# Designing a nanobody against a RinA family phage regulator

The target was a phage transcriptional regulator of the RinA family, from Limosilactobacillus.

Target sequence: MRKEVKSLVIVILKDYPSIDKKLKSRKFELMHPLHKRDENVGGGRAINRPWTYYDDMLITIDQDRYMHRLKREKEAIDLALQDAGDCTQKIIKECYFNPNHKTIKNLVATGDIWCSTTKAYKLRDQFIVDVAKKLDLDVF

Starting nanobody, numbered sequentially rather than by an antibody scheme: QVQLVESGGGLVQPRGSLRLSCAASGFISLIYAMSWYRQAPGKEREMVSTIFMISEETNYSDSVKGRFTISRDNAKNTVYLHMNSLKPEDTAVYYCNAIILGRSPWGQGTQVTVSS

Backbone model:
């Protein structure tokens, strides 16, 4: 797998716990933009903008590419978690979702997961590949 | 969809400089990272430099560290590769690549030739 794609998926995984909050905040920003200044440089000809303001705002929210990206990231991770076994889920939650970011060595040493260190790294890497594929990233 | 256009390649003498440009158009908000790759004749395509859009972190291959600089101009949706102290070994086709949701687009490539 391309090194930059792997690095990117890891960044996305670490951000996963905050995606719902980011979606709510972005939706609020799009519904309540900061002061819009309409400078009336051409007199009455610029007046037609007010009636389209709501239509433009609703289109912007529906077509917002940042929200679309975050929704795809969340969906890809949720689906990959549903497909994953319990050991994989524990690894991803403790290493990437938990703010403490435990290591695989810690999880094996404490008995939090019951697979070997070698198996645990393979499960983690397979999960990263699975997420990358669900995001339709160019992994090779 | 995202489209990438490279420019700035050419013939240059050793220890010379070039600046490559990669202009992005289309759904550019989908871009996570922009990378420069190069491919010399008979060799595999190799990563040269990457810039991550969210963090603004940069990464370089060992062969170009200290000589090349990647940068971006968000107003123009353009990424630059500033190449200094060029060597004949830098002769290759340079490709721009975007890491996006969906298929990662590649540019057509721009030839850089450093005379020996």
């Amino acid at each position: 797998m391309r090194k930059e794609v792997k690095s990117l998926v890891i960044v996305i995984l670490k951000d996963y716990p905050s995606i719902d909050k980011k979606l709510k905040s972005r939706k609020f920003e799009l519904m309540h933009p900061l002061h819009k200044r309409d400078e009336n440089v051409g007199g009455g000809r610029a007046i037609n903008r007010p009636w389209t303001y709501y239509d433009d705002m609703l289109i912007t929210i529906d077509q917002d590419r940042y929200m679309h990206r975050l929704k795809r990231e969340k969906e890809a991770i949720d689906l990959a978690l549903q497909d994953a076994g319990d050991c994989t889920q524990k690894i991803i939650k403790e290493c990437y979702f938990n703010p403490n970011h435990k290591t695989i060595k810690n999880l094996v040493a404490t008995g939090d997961i019951w697979c070997s260190t070698t198996k645990a790294y393979k499960l983690r890497d397979q999960f990263i590949v699975d997420v990358a594929k669900k995001l339709d990233l160019d992994v090779f | 969809q995202v489209q990438l256009v490279e420019s700035g390649g050419g013939l240059v003498q050793p220890r010379g400089s070039l600046r490559l440009s990669c202009a992005a158009s289309g759904f550019i908000s989908l871009i996570y990272a922009m990378s420069w790759y190069r491919q010399a004749p008979g060799k595999e395509r190799e990563m040269v430099s990457t810039i991550f859009m969210i963090s603004e972190e940069t990464n370089y291959s060992d062969s170009v560290k200290g000589r090349f600089t990647i940068s971006r101009d968000n107003a123009k949706n353009t990424v630059y590769l500033h190449m200094n102290s060029l060597k004949p070994e830098d002769t290759a086709v340079y490709y721009c690549n975007a890491i996006i949701l969906g298929r990662s687009p590649w540019g057509q490539g721009t030839q850089v030739t450093v005379s020996s």

Every structure and every effect on binding described here was computed, not measured.

## CDR1 and CDR3

Step 1 combined Y32W in CDR1 with L101Q in CDR3, and scored about level with the starting design. That design remained the reference, the best so far and the basis for the next mutation. It had no reliably predicted placement on the target. In the variant, W32 lay against target L8, R69 and L137 and hydrogen-bonded to E73, while binder Q101 hydrogen-bonded to target R72 and D136. These plausible contacts brought no computed gain.

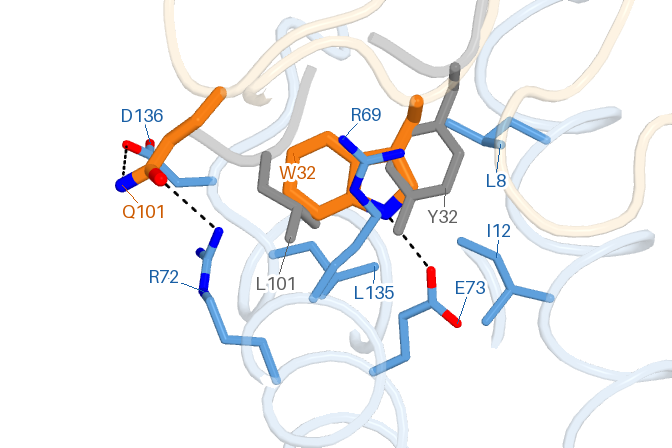
Y32W and L101Q near target L8, R69, R72, E73 and D136, with old side chains gray, new ones orange and target residues blue. Throughout, dashed lines are the polar contacts of just the one model drawn; the text goes by what most predictions agree on, which may be fewer bonds.

In step 2, Y32F was computed to be unfavorable. The mutation kept the aromatic ring and removed only its hydroxyl. Neither version could be placed with confidence, so contacts could not explain the decline.

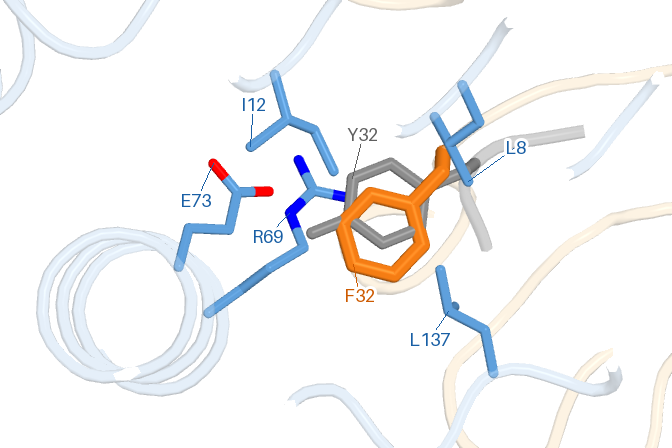
Y32F with target L8, I12, R69, E73 and L137.

Step 3 made I99K in CDR3, and computed binding went down. A branched hydrocarbon became a long, positively charged side chain, but the binding geometry stayed uncertain and offered no structural explanation.

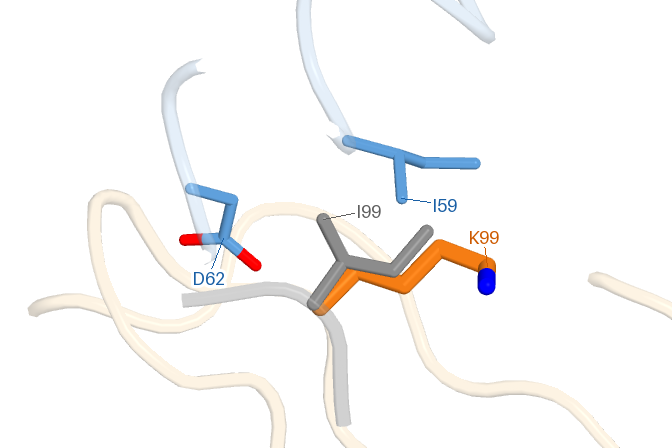
I99K near target I59 and D62, with the old binder laid onto the new pose.

Y32L, in step 4, made the nanobody more likely to bind, by the model, and gave a new reference. The complex now had a defined arrangement, with L32 resting against target L8 and R69. Leucine can meet both another leucine and the hydrocarbon stem of an arginine, and it probably fitted this space more easily than an aromatic ring.

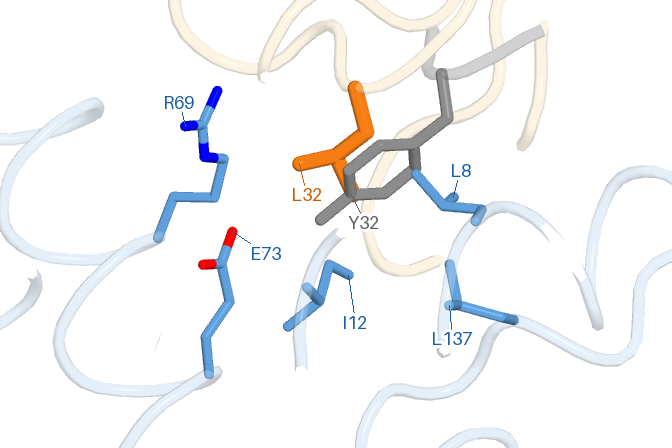
Y32L among target L8, I12, R69, E73 and L137.

## The loops along the target's helices

Step 5 paired F52I with I54R in CDR2, and the design scored above the reference and replaced it. I52 kept the phenylalanine's contacts with target S7, L8 and V11. Binder R54 still touched target V11 and D15, and added salt bridges to D15 and E73, despite the nearby positive charge of target R69. Binder S29 lost contact with target Y66, as did binder I99 with target L8. The salt bridges plausibly helped, but this step alone could not divide the credit.

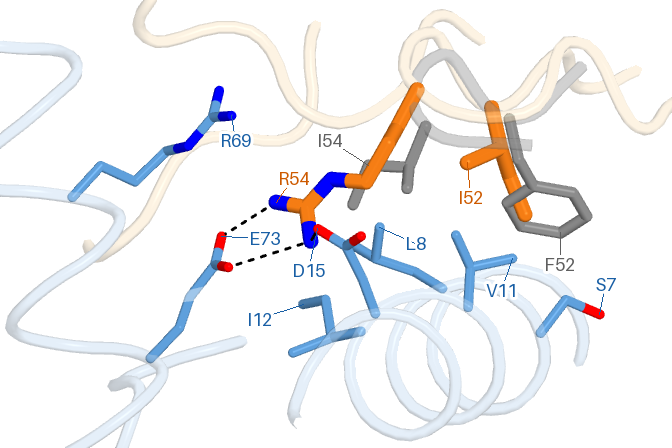
F52I and I54R facing target S7, L8, V11, D15, R69 and E73.

With S29N in CDR1, step 6 left computed binding about where it was, and serine was kept. S29 had hydrogen-bonded to both the side chain and the backbone of target D62, whereas asparagine simply leaned against that residue. The hydrogen bond from the binder's backbone to target R69 survived. The bonds to D62 therefore seemed dispensable.

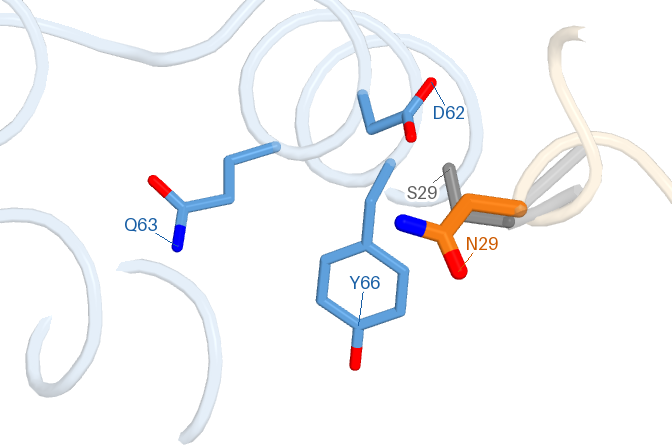
S29N beside target D62, Q63 and Y66.

Step 7 introduced I52Y and L101F together, and scored below the reference. Y52 hydrogen-bonded to the backbone of target E4 and still met S7 and L8, but lost V11. In CDR3, F101 kept leucine's contacts with target R69, R72, L135 and L137 and added E73. Either ring may have been too bulky, although their effects were not separated.

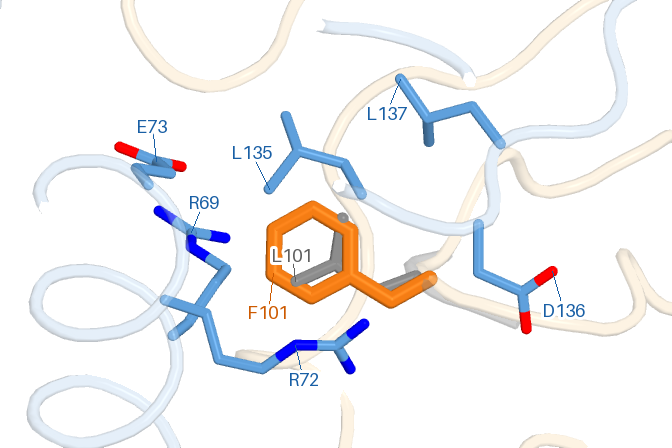
L101F against target R69, R72, E73, L135 and L137.

## Around the two ends of the target chain

Step 8 changed CDR3 with I99Y and L101N, and computed binding fell sharply. Position 99 left target E4 for V5 and D138. Binder N101 hydrogen-bonded to the backbone of target D136 and still touched L137, but gave up R69, R72 and L135. The whole nanobody shifted, breaking the hydrogen bonds from its Y37 to target R2 and from its G102 to target D136. Added bulk at 99, lost hydrophobic surface at 101, or both could have caused the move.

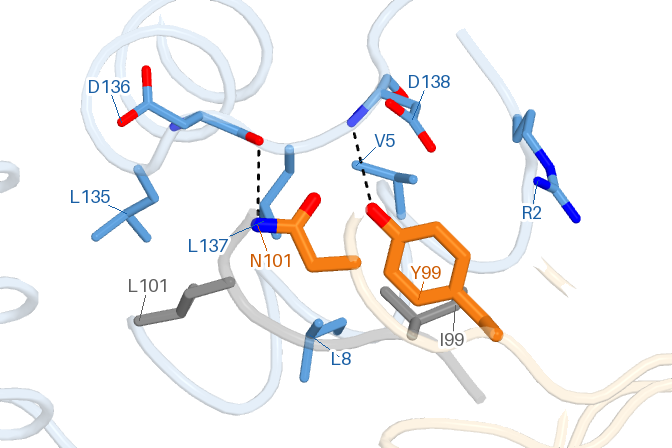
I99Y and L101N with target R2, V5, L135, D136, L137 and D138.

The mutations of step 9, S35H in CDR1 and N97E in CDR3, were jointly computed to be unfavorable. S35 had only grazed target E4, and N97 had only grazed target R2. Histidine now lay against E4 and glutamate formed a salt bridge with R2, but binder T50 and I99 both lost their contact with E4. The new interactions may have come at the expense of the existing fit.

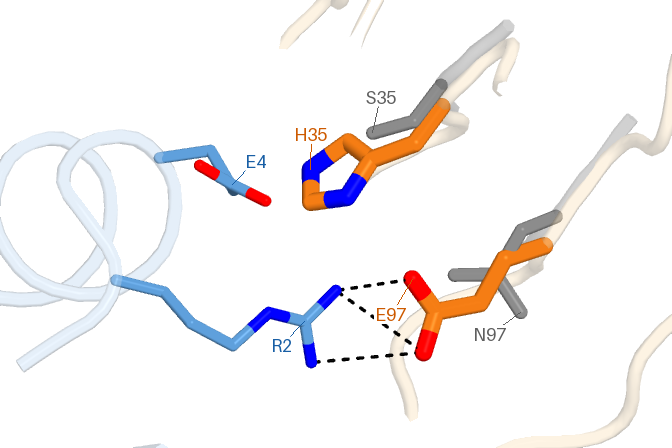
S35H and N97E next to target R2 and E4.

Step 10 tried S35R, which left the nanobody far less likely to bind, by the model. Arginine might have been expected to pair with target E4, yet no dependable arrangement of the complex emerged. There may have been little room for a side chain much larger than serine, a reading consistent with the histidine variant.

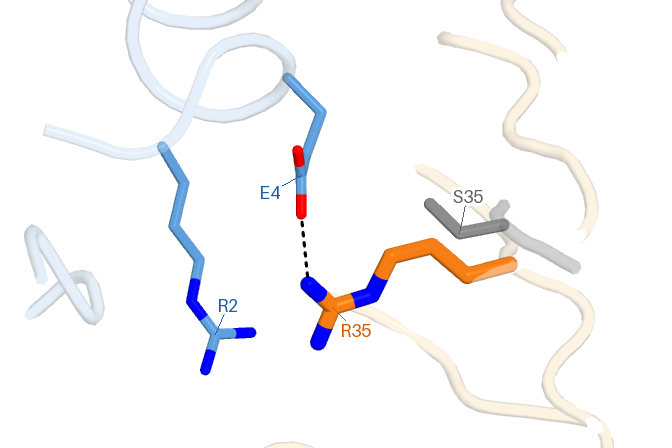
S35R with target R2 and E4.

## CDR1 and CDR3 against the helical surface

In step 11, L30F in CDR1 scored below the reference. Leucine and phenylalanine both lay along target R65, so the larger ring found no additional partner. The contacts did not reveal why it fared worse.

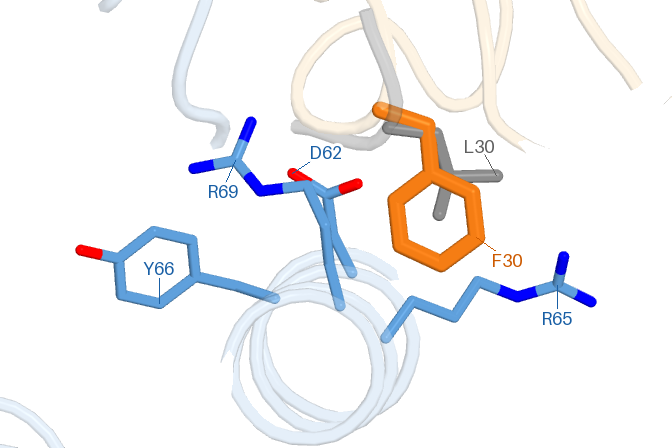
L30F near target D62, R65, Y66 and R69.

Step 12 made the conservative mutation I99L, and computed binding went down. Isoleucine had touched target E4, while leucine reached V5 and L8 as well. New contacts also appeared between binder S29 and target Y54, and between binder M53 and target W51. These gains did not account for the result. Isoleucine's branching close to the backbone may have helped shape CDR3, since lysine, tyrosine and leucine all lack it.

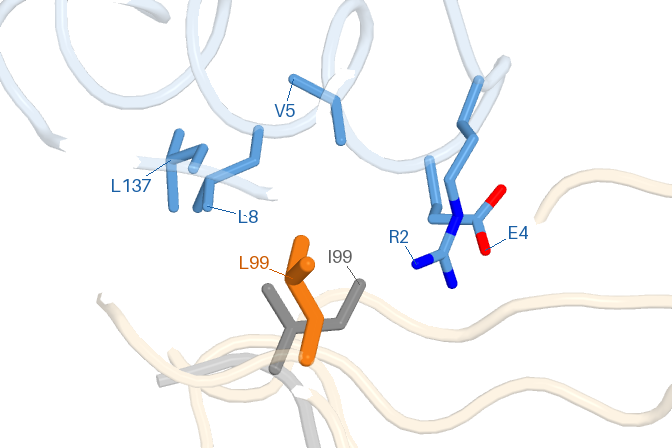
I99L beside target R2, E4, V5, L8 and L137.

L101M, in step 13, was computed to be strongly favorable, and this design became the reference. Methionine retained leucine's contacts with target R69, R72 and L135, and exchanged L137 for E73. Its flexible, unbranched chain probably settled better among the stems of these charged residues while keeping a hydrophobic contact with L135. Phenylalanine had also reached E73 in step 7, so shape seemed a likelier explanation than that contact alone.

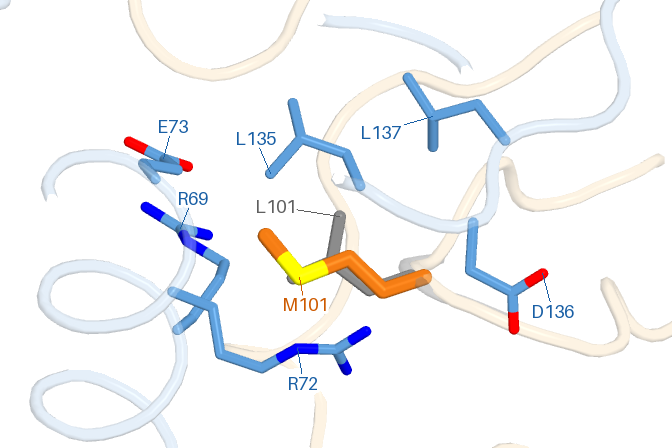
L101M among target R69, R72, E73, L135 and L137.

## Charged and hydrophobic patches opposite CDR1 and CDR2

Step 14 combined L30Y with R54K and scored far below the reference. Y30 rested on target R65, as leucine had. Binder K54 preserved the salt bridges to target D15 and E73 but lost arginine's close fit against V11 and D15. The hydrogen bonds from binder S29 to target D62 and from binder Y60 to target K3 also disappeared. Arginine's broad, flat end may have supplied more than charge, but a ring at position 30 had already been unfavorable, so lysine could not take all the blame.

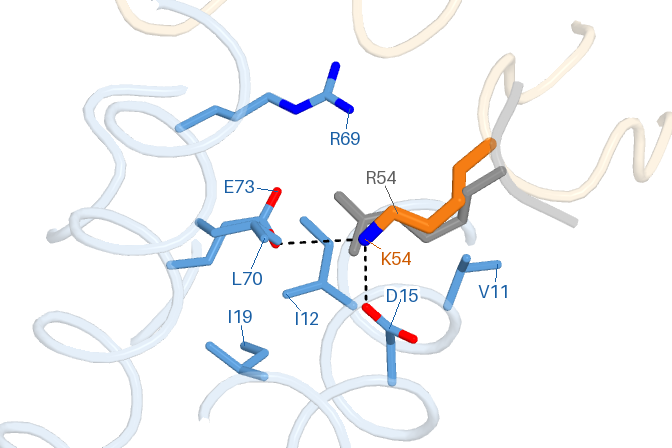
R54K with target V11, D15, R69 and E73.

For N59E in CDR2, step 15 found essentially no change in computed binding, and the reference stood. Asparagine had touched target K3, whereas glutamate hydrogen-bonded to target S7 and formed no salt bridge with the lysine. The backbone bond from binder Y60 to K3 was lost, so gains and losses may have cancelled.

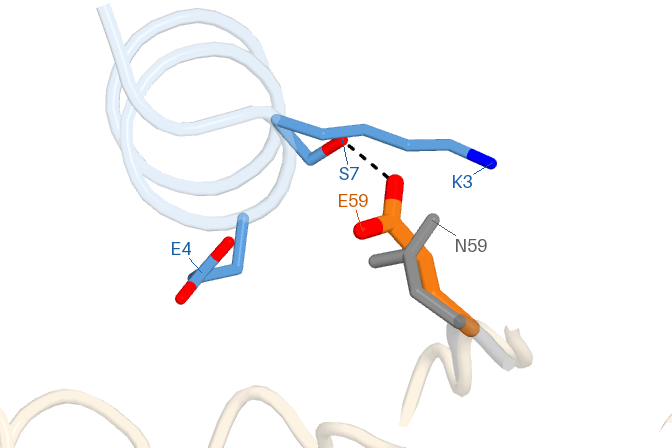
N59E near target K3, E4 and S7.

Step 16 introduced L32D, which was about as likely to bind as the reference, by the model, and was not carried forward. Aspartate still touched target L8 and turned the contact with R69 into a salt bridge. Elsewhere, hydrogen bonds formed to target E4 and R2, while binder S29 lost some of its own. Aspartate resembles leucine in outline, suggesting that compact size mattered more here than hydrophobicity.

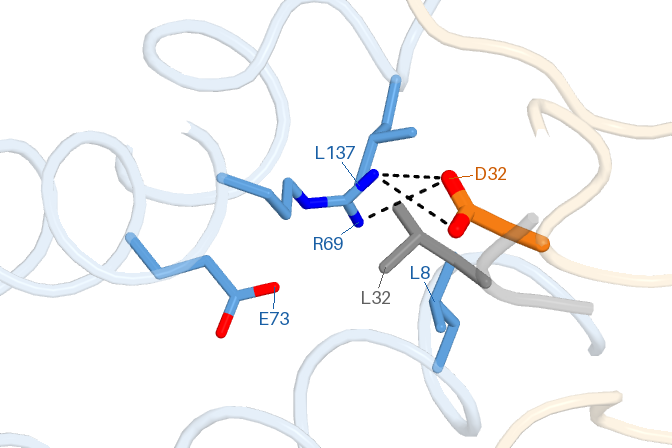
L32D with target L8, R69, E73 and L137.

In step 17, I52F restored the original CDR2 residue, and computed binding went down. Both side chains met target S7, L8 and V11. With the ring present, binder N59 gained a hydrogen bond to target S7, but binder S55 lost target V11 and binder Y60 lost its bond to target K3. This reversal isolated a benefit of isoleucine. Together with the tyrosine variant, it suggested that a ring at 52 disturbed the seating of the loop.

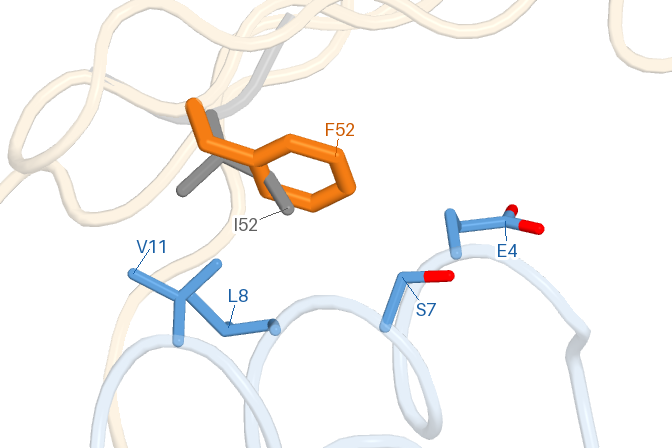
I52F against target E4, S7, L8 and V11.

Step 18 made S29D, which scored about even with the reference and was not kept. Aspartate gave up serine's hydrogen bonds to target D62 and its contact with Y66, while the backbone bond to target R69 persisted. Binder N97 gained a hydrogen bond to target R2, perhaps in compensation. As with asparagine, the side chain at 29 appeared to matter little.

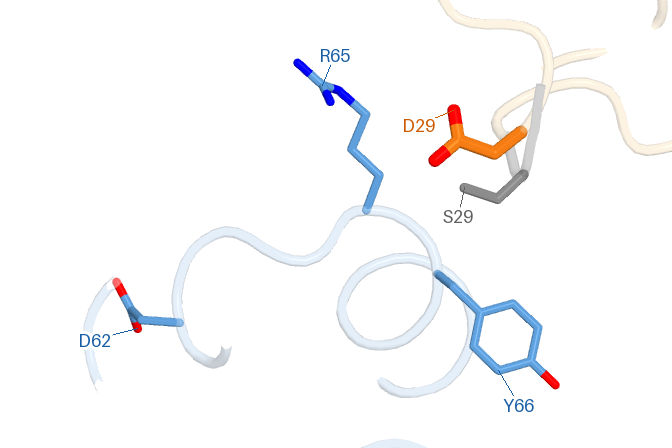
S29D beside target D62, R65 and Y66.

## The whole interface

The best design was the reference set in step 13, carrying Y32L, F52I, I54R and L101M. It scored far above the starting nanobody, and its interface was predicted with confidence.

Final sequence: QVQLVESGGGLVQPRGSLRLSCAASGFISLILAMSWYRQAPGKEREMVSTIIMRSEETNYSDSVKGRFTISRDNAKNTVYLHMNSLKPEDTAVYYCNAIIMGRSPWGQGTQVTVSS

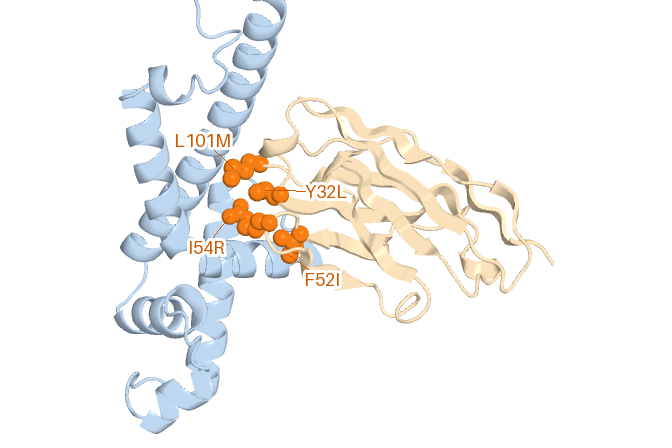
The final complex, with the target pale blue, the binder pale orange and the side chains that differ from the start shown as orange spheres.

Against this target, the predictions favored compact or flexible side chains at the main contact points. Methionine at binder position 101, against target R69, R72, E73 and L135, gave the largest gain from a single mutation. Position 52 favored isoleucine over target S7, L8 and V11, and position 32 accepted leucine or aspartate beside target L8 and R69. Arginine at 54 bridged the target's acidic D15 and E73, although its contribution was never isolated.

Around these positions, the predictions favored keeping binder L30 on target R65, and binder I99 and a small S35 near target E4. Hydrogen bonds from framework Y37 to target R2 and E4, and from the G102 backbone to target D136, supported the modelled interface. Binder positions 29 and 59 tolerated the polar replacements tried. The changes to avoid, by the model, were aromatic rings at 30 and 52, phenylalanine or tyrosine at 32, large residues at 35 and replacements of I99. An added salt bridge or extra contact did not by itself raise computed binding, which seemed to depend more on how well each side chain fitted its place.